# Nanobody substitutions at the surface of a TorD family chaperone

The binder covered a largely helical surface of a molecular chaperone TorD family protein from Anaerolineae, together with an adjoining loop. The surface mixed aromatic and aliphatic side chains with charged ones and with exposed backbone. The binder was a 118-residue nanobody (VHH). All structures and binding effects described here were computed, not measured.

Target sequence: MEDELTRAEVSEILESRAASYSFLSRAYRQEVSVEFLEGLVEELAKAPEEDAESKGHRLLRDYARRIAQADMAKVETDLSAEYASLFLNASSKTVHPFESVYTSTDRLLMQEARDQVVAEYRQEGLARIGEFKEPEDHIAIELEYMAYLCQKAAEGLAAGDLAAATGYLQKQQAFLEKHLLVWIPTFSQDLAKVATSDFFRGIARLTEEHLAMEKETIAELLEAVKEL

Starting nanobody sequence: QVQLVQSGGGLVQAGGSLRLSCAASVRIFSLDAVGWYRQAPGKQRELVADITGGGFTRYADSGKGRFTISRDNAKNTVYLQMNRLKPEDTAVYYCHAKKIAFGLTEAWGQGTQVTVSS

Structure prediction before any mutation:
């Protein structure tokens, strides 16, 4: 009774997971804009505290409350400078958001992890075009791929294709283990140490907290789909 | 609120080409996906192609190899190039954008008729 996930509940969890991956991907993909900040305030500044148990969520909610009456252009400028300091500038405080930086051996940087994720994307028929030129093992691209896999599983479920839903959940499980958990927890801890705003501290904590739950969550979704 | 303004479309003979355009009121790079759906008479709206914020593209099987999605971030515009059109491509084509963070938000363009005569 209380242990069984319905089809609607599985779909809700997949949509929520896709939203989390998409939000985190966006935070790493580019500097935040005034429009992004206004959305953050709209969604978080008035949210009740009762369900905000994670440290990452609390940091972002409290930050959103502090900036609600601030000059958004000034906030955008300050966060853009921090983004560049954290991810773009070459300094001792730069945190490199690439799997290959964390997983390579001395001799095979950029070959193994990046090639593996490129092959994964190509098997799904995904190509990349546009102005975001970072290597395919950038955290934003790997997180966006998980959002894609969540959406594909949800599409299979909505169509009544439980085999497709299962297949895409299995892909999520494999990608999590092979390509996310091997480096992103360490990256998130590094980011939390050097971030200066509660925005990026909150992003770092939320990234870590989200991934910490994912192994169990995906396993539970796989079992739930079997029982549908 | 995202607004999408479409242009292009019309009547073309089988084998011909058309290019659809969709201009967005916000930066396309900030959206989670933007692309094209179509709806033929008596059928449900179906994906044709989309492109994500990170630049991943996907295509429905019906147009794979014939249709190409692209974007110009400076112009906030997404394009669908449709080549070797067939009568079964006849439909109303809709630009679609979505933003998933903080809950799903969707926007639809006004629609443009594409008619492919034999």
């Amino acid at each position: 009774m209380e242990d069984e996930l319905t089809r609607a509940e599985v779909s809700e969890i997949l949509e929520s997971r896709a939203a989390s991956y998409s939000f985190l991907s966006r935070a790493y993909r580019q500097e935040v804009s005034v429009e992004f900040l206004e959305g953050l305030v709209e969604e978080l500044a008035k949210a009740p505290e009762e369900d905000a148990e994670s440290k990452g969520h609390r940091l972002l909610r409290d930050y959103a409350r502090r900036i609600a009456q601030a000059d958004m252009a000034k906030v955008e400028t300050d966060l853009s400078a921090e983004y560049a300091s954290l991810f773009l500038n070459a300094s001792s405080k730069t945190v490199h958001p690439f799997e290959s930086v964390y997983t390579s051996t001395d001799r095979l940087l950029m070959q193994e992890a990046r090639d593996q994720v490129v092959a994964e994307y190509r098997q799904e028929g995904l190509a990349r075009i546009g102005e975001f030129k970072e290597p395919e093992d950038h955290i934003a691209i790997e997180l966006e791929y998980m959002a894609y896999l969540c959406q594909k599983a949800a599409e299979g479920l909505a169509a009544g294709d439980l085999a497709a839903a299962t297949g895409y959940l299995q892909k999520q499980q494999a990608f999590l283990e092979k390509h996310l958990l091997v480096w992103i927890p360490t990256f998130s801890q590094d980011l939390a140490k050097v971030a200066t705003s509660d925005f990026f501290r909150g992003i770092a904590r939320l990234t870590e907290e989200h991934l910490a739950m994912e192994k169990e969550t995906i396993a539970e979704l796989l079992e739930a789909v079997k029982e549908l | 609120q995202v607004q999408l303004v479409q242009s292009g479309g019309g009547l073309v003979q089988a084998g011909g080409s058309l290019r659809l355009s969709c201009a967005a009121s916000v930066r396309i790079f900030s959206l989670d996906a933007v692309g094209w759906y179509r709806q033929a008479p008596g059928k449900q709206r179906e994906l044709v192609a989309d492109i994500t914020g990170g630049g991943f593209t996907r295509y429905a099987d019906s147009g794979k190899g014939r249709f190409t999605i692209s974007r110009d971030n400076a112009k906030n515009t997404v394009y669908l190039q449709m080549n070797r059109l067939k009568p079964e491509d006849t439909a109303v084509y809709y630009c679609h954008a979505k933003k998933i963070a903080f809950g799903l938000t969707e926007a639809w363009g006004q629609g443009t008729q594409v008619t492919v005569s034999s």

Numbering runs sequentially along each chain and follows no antibody convention. All substitutions were in the binder, and each mutant was built on and compared with the best design so far.

## 1. F56Y

Binder F56, in CDR2, packed against target Y121, L126, R128, I141 and E144. With F56Y, predicted binding fell sharply relative to the starting design. The mutant could not be placed reliably on the target. Tyrosine adds only a hydroxyl, which suggests that the site lacked either room or a hydrogen-bond partner for it.

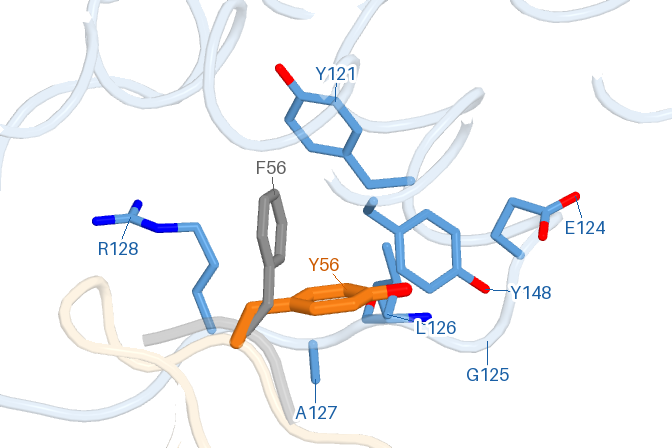
F56Y, laid onto the earlier design's pose, near target Y121, L126 and R128, with the old side chain gray, the new one orange and target residues blue. Each close-up shows one of several predicted models, with close polar atoms joined by dashes; the text goes by what most predictions agree on, which may be fewer bonds.

## 2. F102H

Binder F102, in CDR3, lay against target helix residues F23, G39, L40 and E43. The F102H variant was predicted to perform worse than the starting design, and its binding mode was uncertain. Histidine keeps a flat ring but is smaller and more polar, probably a poorer match for this mostly nonpolar patch.

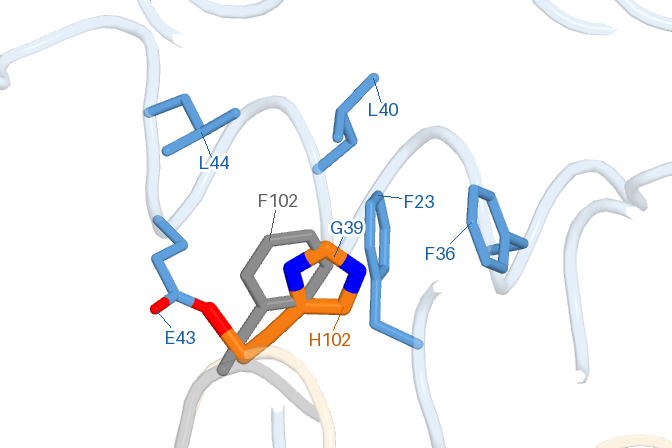
F102H with target F23, G39, L40 and E43.

## 3. G54Y

The backbone of binder G54, in CDR2, hydrogen-bonded to target R128 and E144. G54Y made for a much worse predicted binder, with no dependable bound structure. A large ring may not have fitted where the backbone approached the target so closely, or the turn may have needed glycine's flexibility.

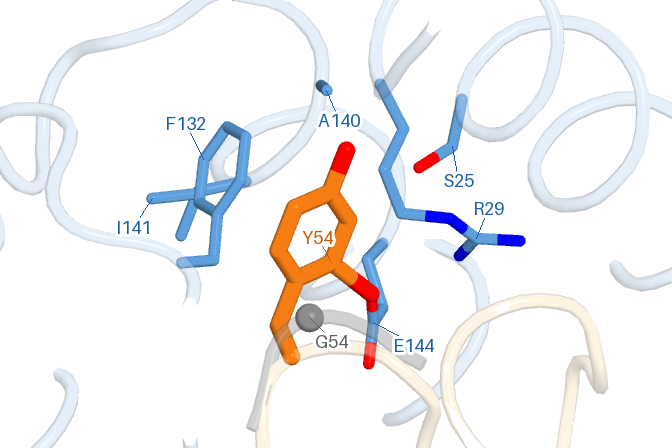
G54Y with target R29, F132, I141 and E144.

## 4. T52K

Binder T52, in CDR2, formed a hydrogen bond with target E144. The model suggested that T52K left affinity far lower than before, and it found no convincing placement. Although lysine could in principle pair with the glutamate, a long, charged side chain may have been costly to bury here.

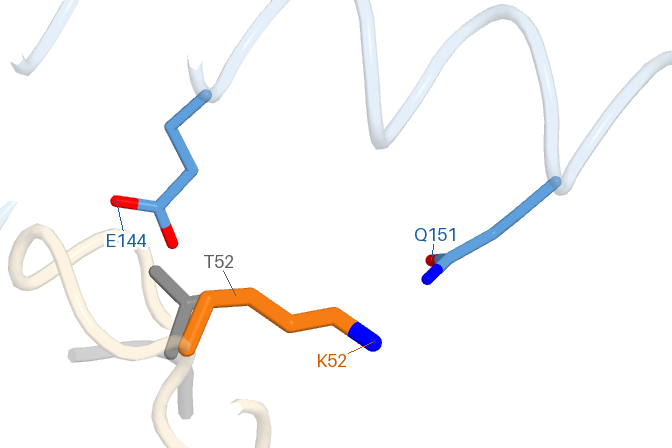
T52K with target E144 and Q151.

## 5. F102M

This mutant replaced binder F102, the ring resting on target F23, G39, L40 and E43, with methionine. Predicted binding was down against the starting design, and the complex was again poorly defined. Methionine is nonpolar but flexible, so the patch appeared to need a broad, rigid shape as well as hydrophobicity.

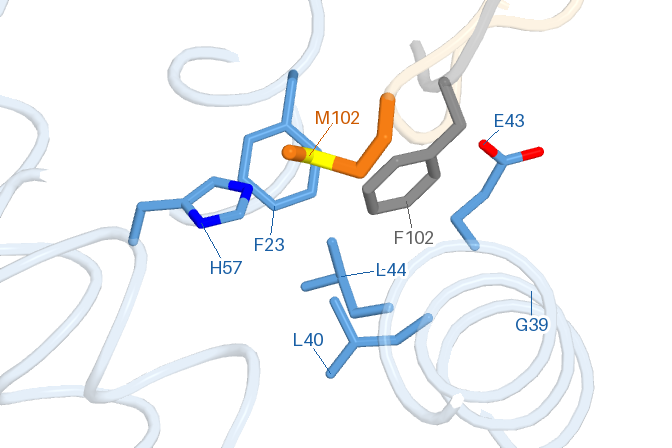
F102M with target F23, G39, L40 and L44.

## 6. T52L

Leucine replaced binder T52, the hydrogen-bond partner of target E144. In the predictions, the T52L variant performed better than the starting design and became the best design so far. L52 packed against target Y148, while the backbone of binder G53 picked up a hydrogen bond to E144. An uncharged, nonpolar side chain probably suited the tyrosine ring better than threonine or lysine did, and the glutamate still had a partner.

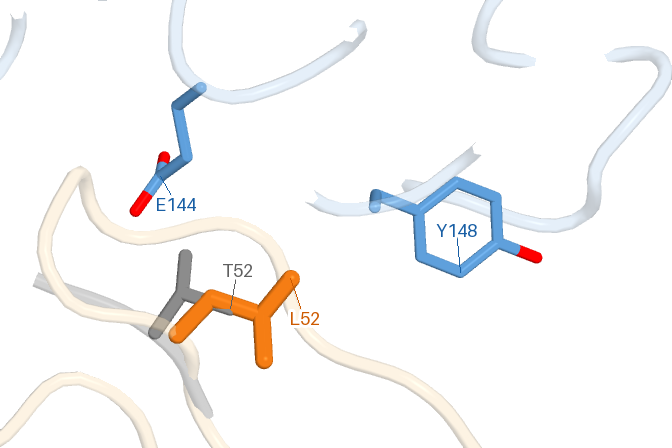
T52L with target E144 and Y148.

## 7. F56W+F102L

Binder F56 now touched target Y121, L126, R128, I141, E144 and Y145, and binder F102 touched target F23, G39, L40, E43 and L44. F56W+F102L made for a far worse predicted binder than the T52L design, and no trustworthy complex emerged. Tryptophan may have been too bulky for one site, or leucine too small for the other. Neither was tried alone, so their effects could not be separated.

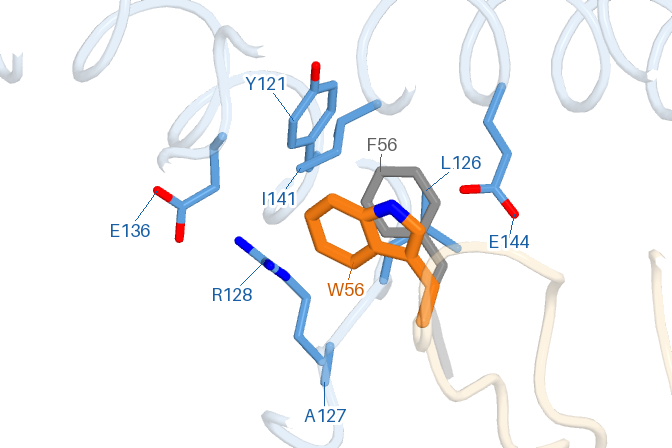
F56W with target Y121, L126, R128, I141 and E144.

## 8. G53N+R58I

In CDR2, the binder's G53 backbone hydrogen-bonded to target E144, and its R58 packed against target L126 and Y148. The model suggested that G53N+R58I lowered affinity, and the pair was not kept. N53 retained the backbone bond and also packed against and hydrogen-bonded to target R29, while I58 kept the arginine's packing partners. Binder F29, however, lost its backbone hydrogen bond to target R29. The asparagine may have competed for that arginine, but the decline could not be assigned to either substitution.

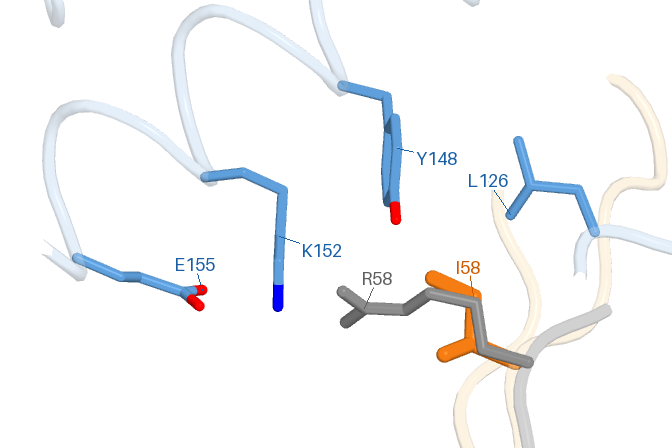
R58I with target L126, Y148 and K152.

## 9. G55V

Binder G55, in CDR2, made a backbone-to-backbone hydrogen bond with target loop residue I129. With G55V, predicted binding rose, and the mutant replaced T52L alone as the best design so far. V55 kept that bond and packed against target R29, F132, I141 and E144, while binder S30 gained a hydrogen bond to target E35. The backbones of binder G53 and G54 lost their bonds to E144, and binder F56 lost contact with target R128. Filling a partly hydrophobic hollow with a compact, nonpolar side chain apparently outweighed those losses.

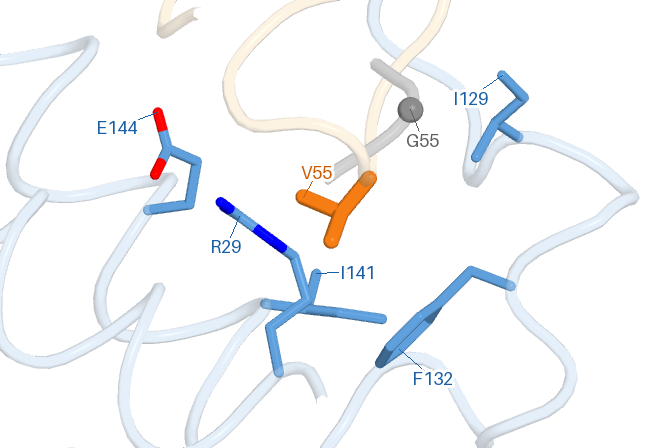
G55V with target R29, I129, F132, I141 and E144.

## 10. L104P

Binder L104, in CDR3, had no persistent contact with the target. The L104P variant was predicted to perform better than the best design so far and was carried forward. P104 made no lasting contact either, and the salt bridge between binder K99 and target E35 disappeared, so the contacts did not explain the gain. Proline restricts the backbone and might have steadied the loop that presents binder F102.

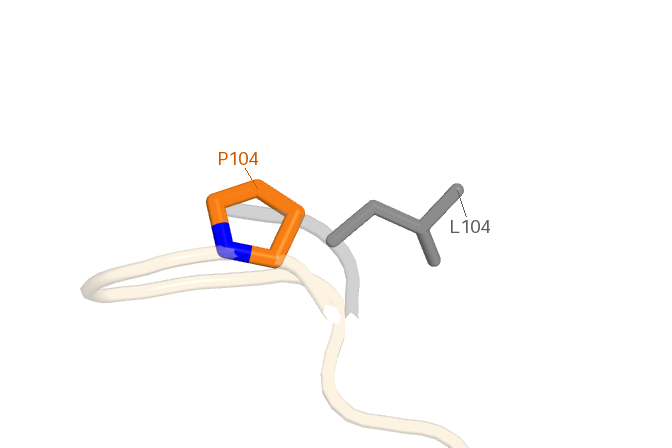
L104P, with no target residue close enough to be drawn.

## 11. F29V+T57E

Binder F29, in CDR1, hydrogen-bonded through its backbone to target R29. Binder T57, in CDR2, made a backbone-to-backbone hydrogen bond with target A127 and packed against target I129. F29V+T57E made for a better predicted binder, and both substitutions were retained.

V29 only grazed target R29. E57 preserved the threonine's contacts and added packing against A127, and binder A101 gained contact with target A19. The longer glutamate may have covered the target loop more fully, but no single mutant showed which substitution was responsible.

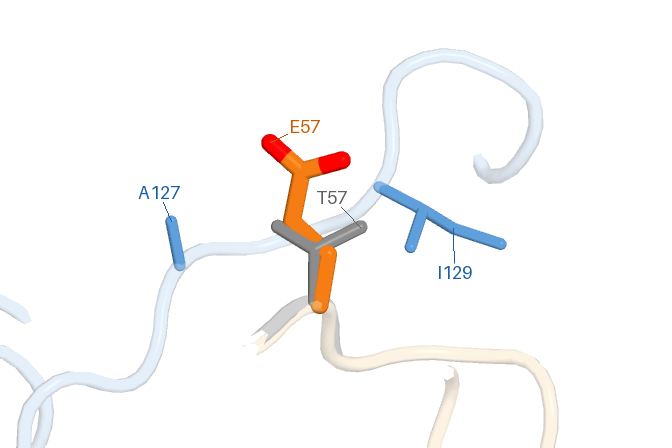
T57E with target A127 and I129.

## 12. F102S

Serine replaced binder F102, which still covered target F23, G39, L40 and E43. The model suggested that F102S left affinity lower than in the best design so far. S102 hydrogen-bonded to E43, but the ring's packing was gone. Binder I100 also lost contact with target S22, and binder A101 with target A19. As with histidine and methionine, the likely cost was poorer coverage of the patch, which the new polar bond did not repay.

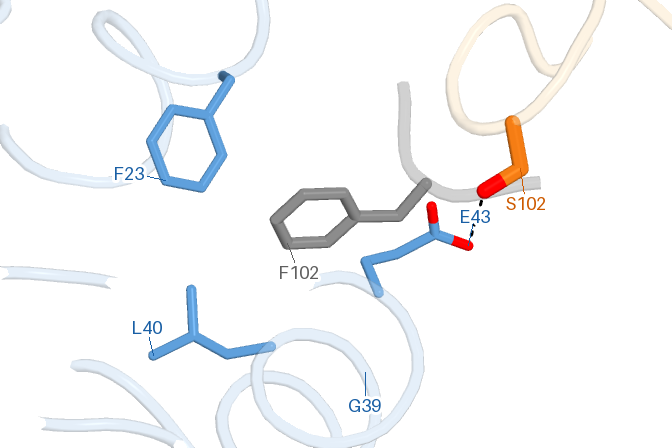
F102S with target F23, G39, L40 and E43.

## 13. V55E

Binder V55 packed against target R29, F132, I141 and E144 and shared a backbone hydrogen bond with target I129. With V55E, predicted binding dropped steeply. E55 kept those contacts and added a salt bridge and a backbone hydrogen bond to target R128, which binder F56 touched again. Elsewhere, binder D32 lost its hydrogen bond to target S22, and binder F56 and E57 lost packing against target Y145 and A127, respectively. Burying a carboxylate beside hydrophobic residues and the like-charged E144 probably cost more than the salt bridge returned.

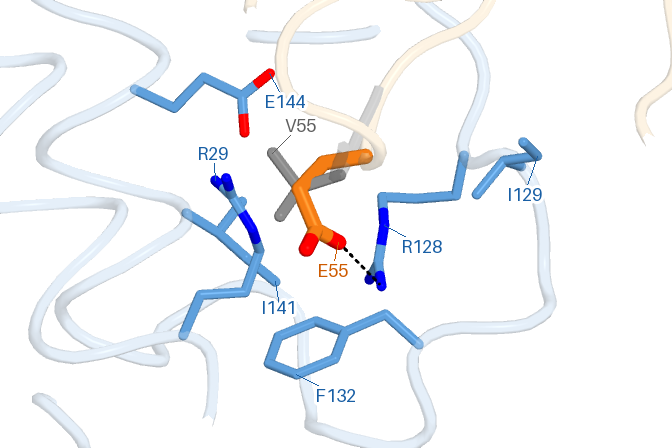
V55E with target R29, R128, F132, I141 and E144.

## 14. V55G

This reversion removed the side chain of binder V55 from among target R29, F132, I141 and E144. The V55G variant was predicted to perform far worse than the best design so far. G55 only brushed target A127, R128 and E144, and the backbone bond to target I129 was lost. Binder G53 and G54 regained their hydrogen bonds to E144, but binder D32 lost its bond to target S22. The result supported the inference that valine's packing mattered more than the bonds to E144 that it displaced.

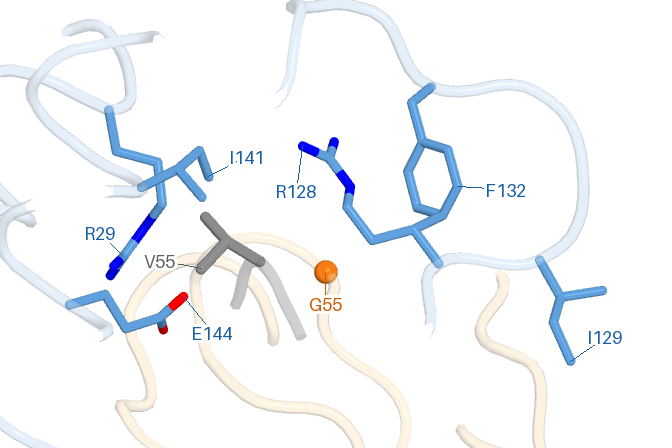
V55G with target R29, I129, F132, I141 and E144.

## 15. V55G+A101S

The same removal of binder V55 from its hollow was combined with a change at binder A101, a CDR3 residue that packed against target A19. V55G+A101S made for a far worse predicted binder than the best design so far. G55 kept the backbone bond to target I129 but none of the valine's packing, and S101 lay against target F23. The bonds from binder G53 and G54 to target E144 returned, while those from binder D32 to target S22 and from framework R71 to target E131 were lost. V55G alone had caused a large drop, so the serine evidently offered no rescue, and its own effect remained unclear.

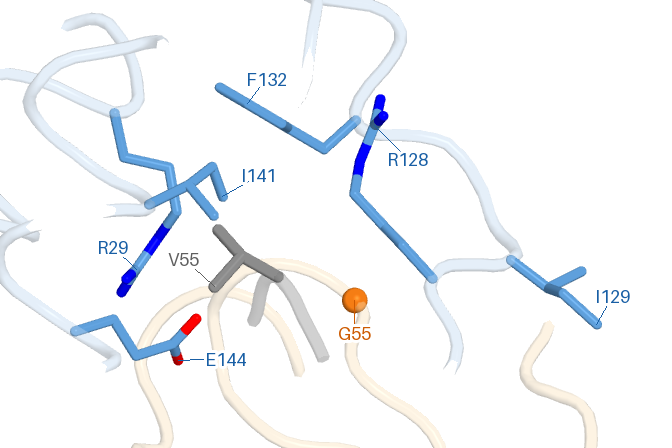
V55G, from the double mutant, with target R29, I129, F132, I141 and E144.

## 16. G103K

Binder G103, in CDR3, made only marginal contact with target E43. The model suggested that G103K left affinity about where it was, and the substitution was not adopted. K103 likewise hardly reached E43 and formed no salt bridge. Binder F102 gained contact with target F36, and binder A101 lost contact with target A19. The lysine probably stayed too exposed to solvent to benefit from the nearby acidic residues.

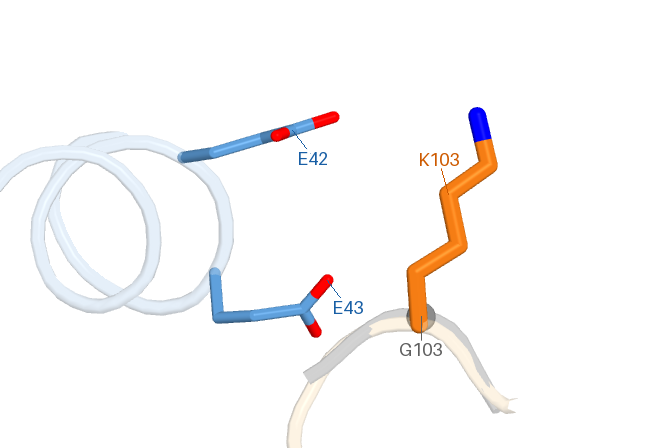
G103K with target E42 and E43.

## 17. Y59H

Binder Y59, at the end of CDR2, only skimmed target G125. With Y59H, predicted binding was essentially flat, and the tyrosine was retained. H59 was just as peripheral, suggesting that neither ring contributed much to the interface.

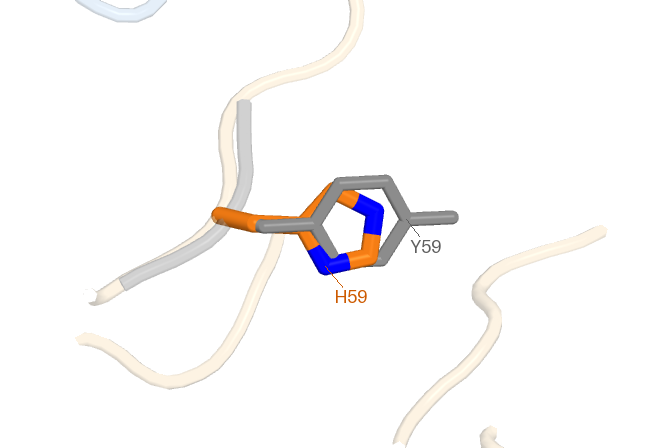
Y59H, with no target residue close enough to be drawn.

## The final design and the target's preferences

The best design overall was mutant 11, which carried F29V+T52L+G55V+T57E+L104P. It was predicted to bind far better than the starting nanobody, with a confidently modelled interface.

Final nanobody sequence: QVQLVQSGGGLVQAGGSLRLSCAASVRIVSLDAVGWYRQAPGKQRELVADILGGVFERYADSGKGRFTISRDNAKNTVYLQMNRLKPEDTAVYYCHAKKIAFGPTEAWGQGTQVTVSS

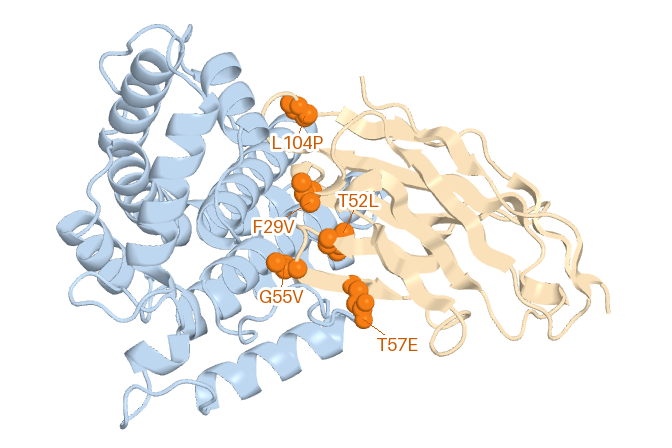
The final complex, with the target pale blue, the binder pale orange and the side chains that differ from the start as orange spheres.

The predictions favored a nonpolar core in the binder's CDR2: leucine at 52 against target Y148, valine at 55 against target F132 and I141, and phenylalanine at 56 among target Y121, L126, I141 and Y145. Backbone hydrogen bonds from binder positions 55 and 57 to target I129 and A127 tied this core to the target loop. In CDR3, they favored phenylalanine at 102 over target F23, G39 and L40, and proline at 104 despite its lack of direct contact. Binder V29 and E57 were favored as a pair.

Binder I100 added packing against target A18, A19, S22 and Q151, and binder R27, D32, R71 and K98 made polar contacts with target E35, S22, E131 and Q151, respectively. None of these binder positions was varied, so their importance remained untested.

The predictions argued against charge at binder positions 52 and 55, an empty site at 55, a bulky ring at 54, a hydroxyl on the ring at 56, and smaller or more flexible side chains at 102. The peripheral changes at 59 and 103 made little difference. Overall, the modelled target preferred closely fitted nonpolar side chains, and new hydrogen bonds or salt bridges did not make up for their loss.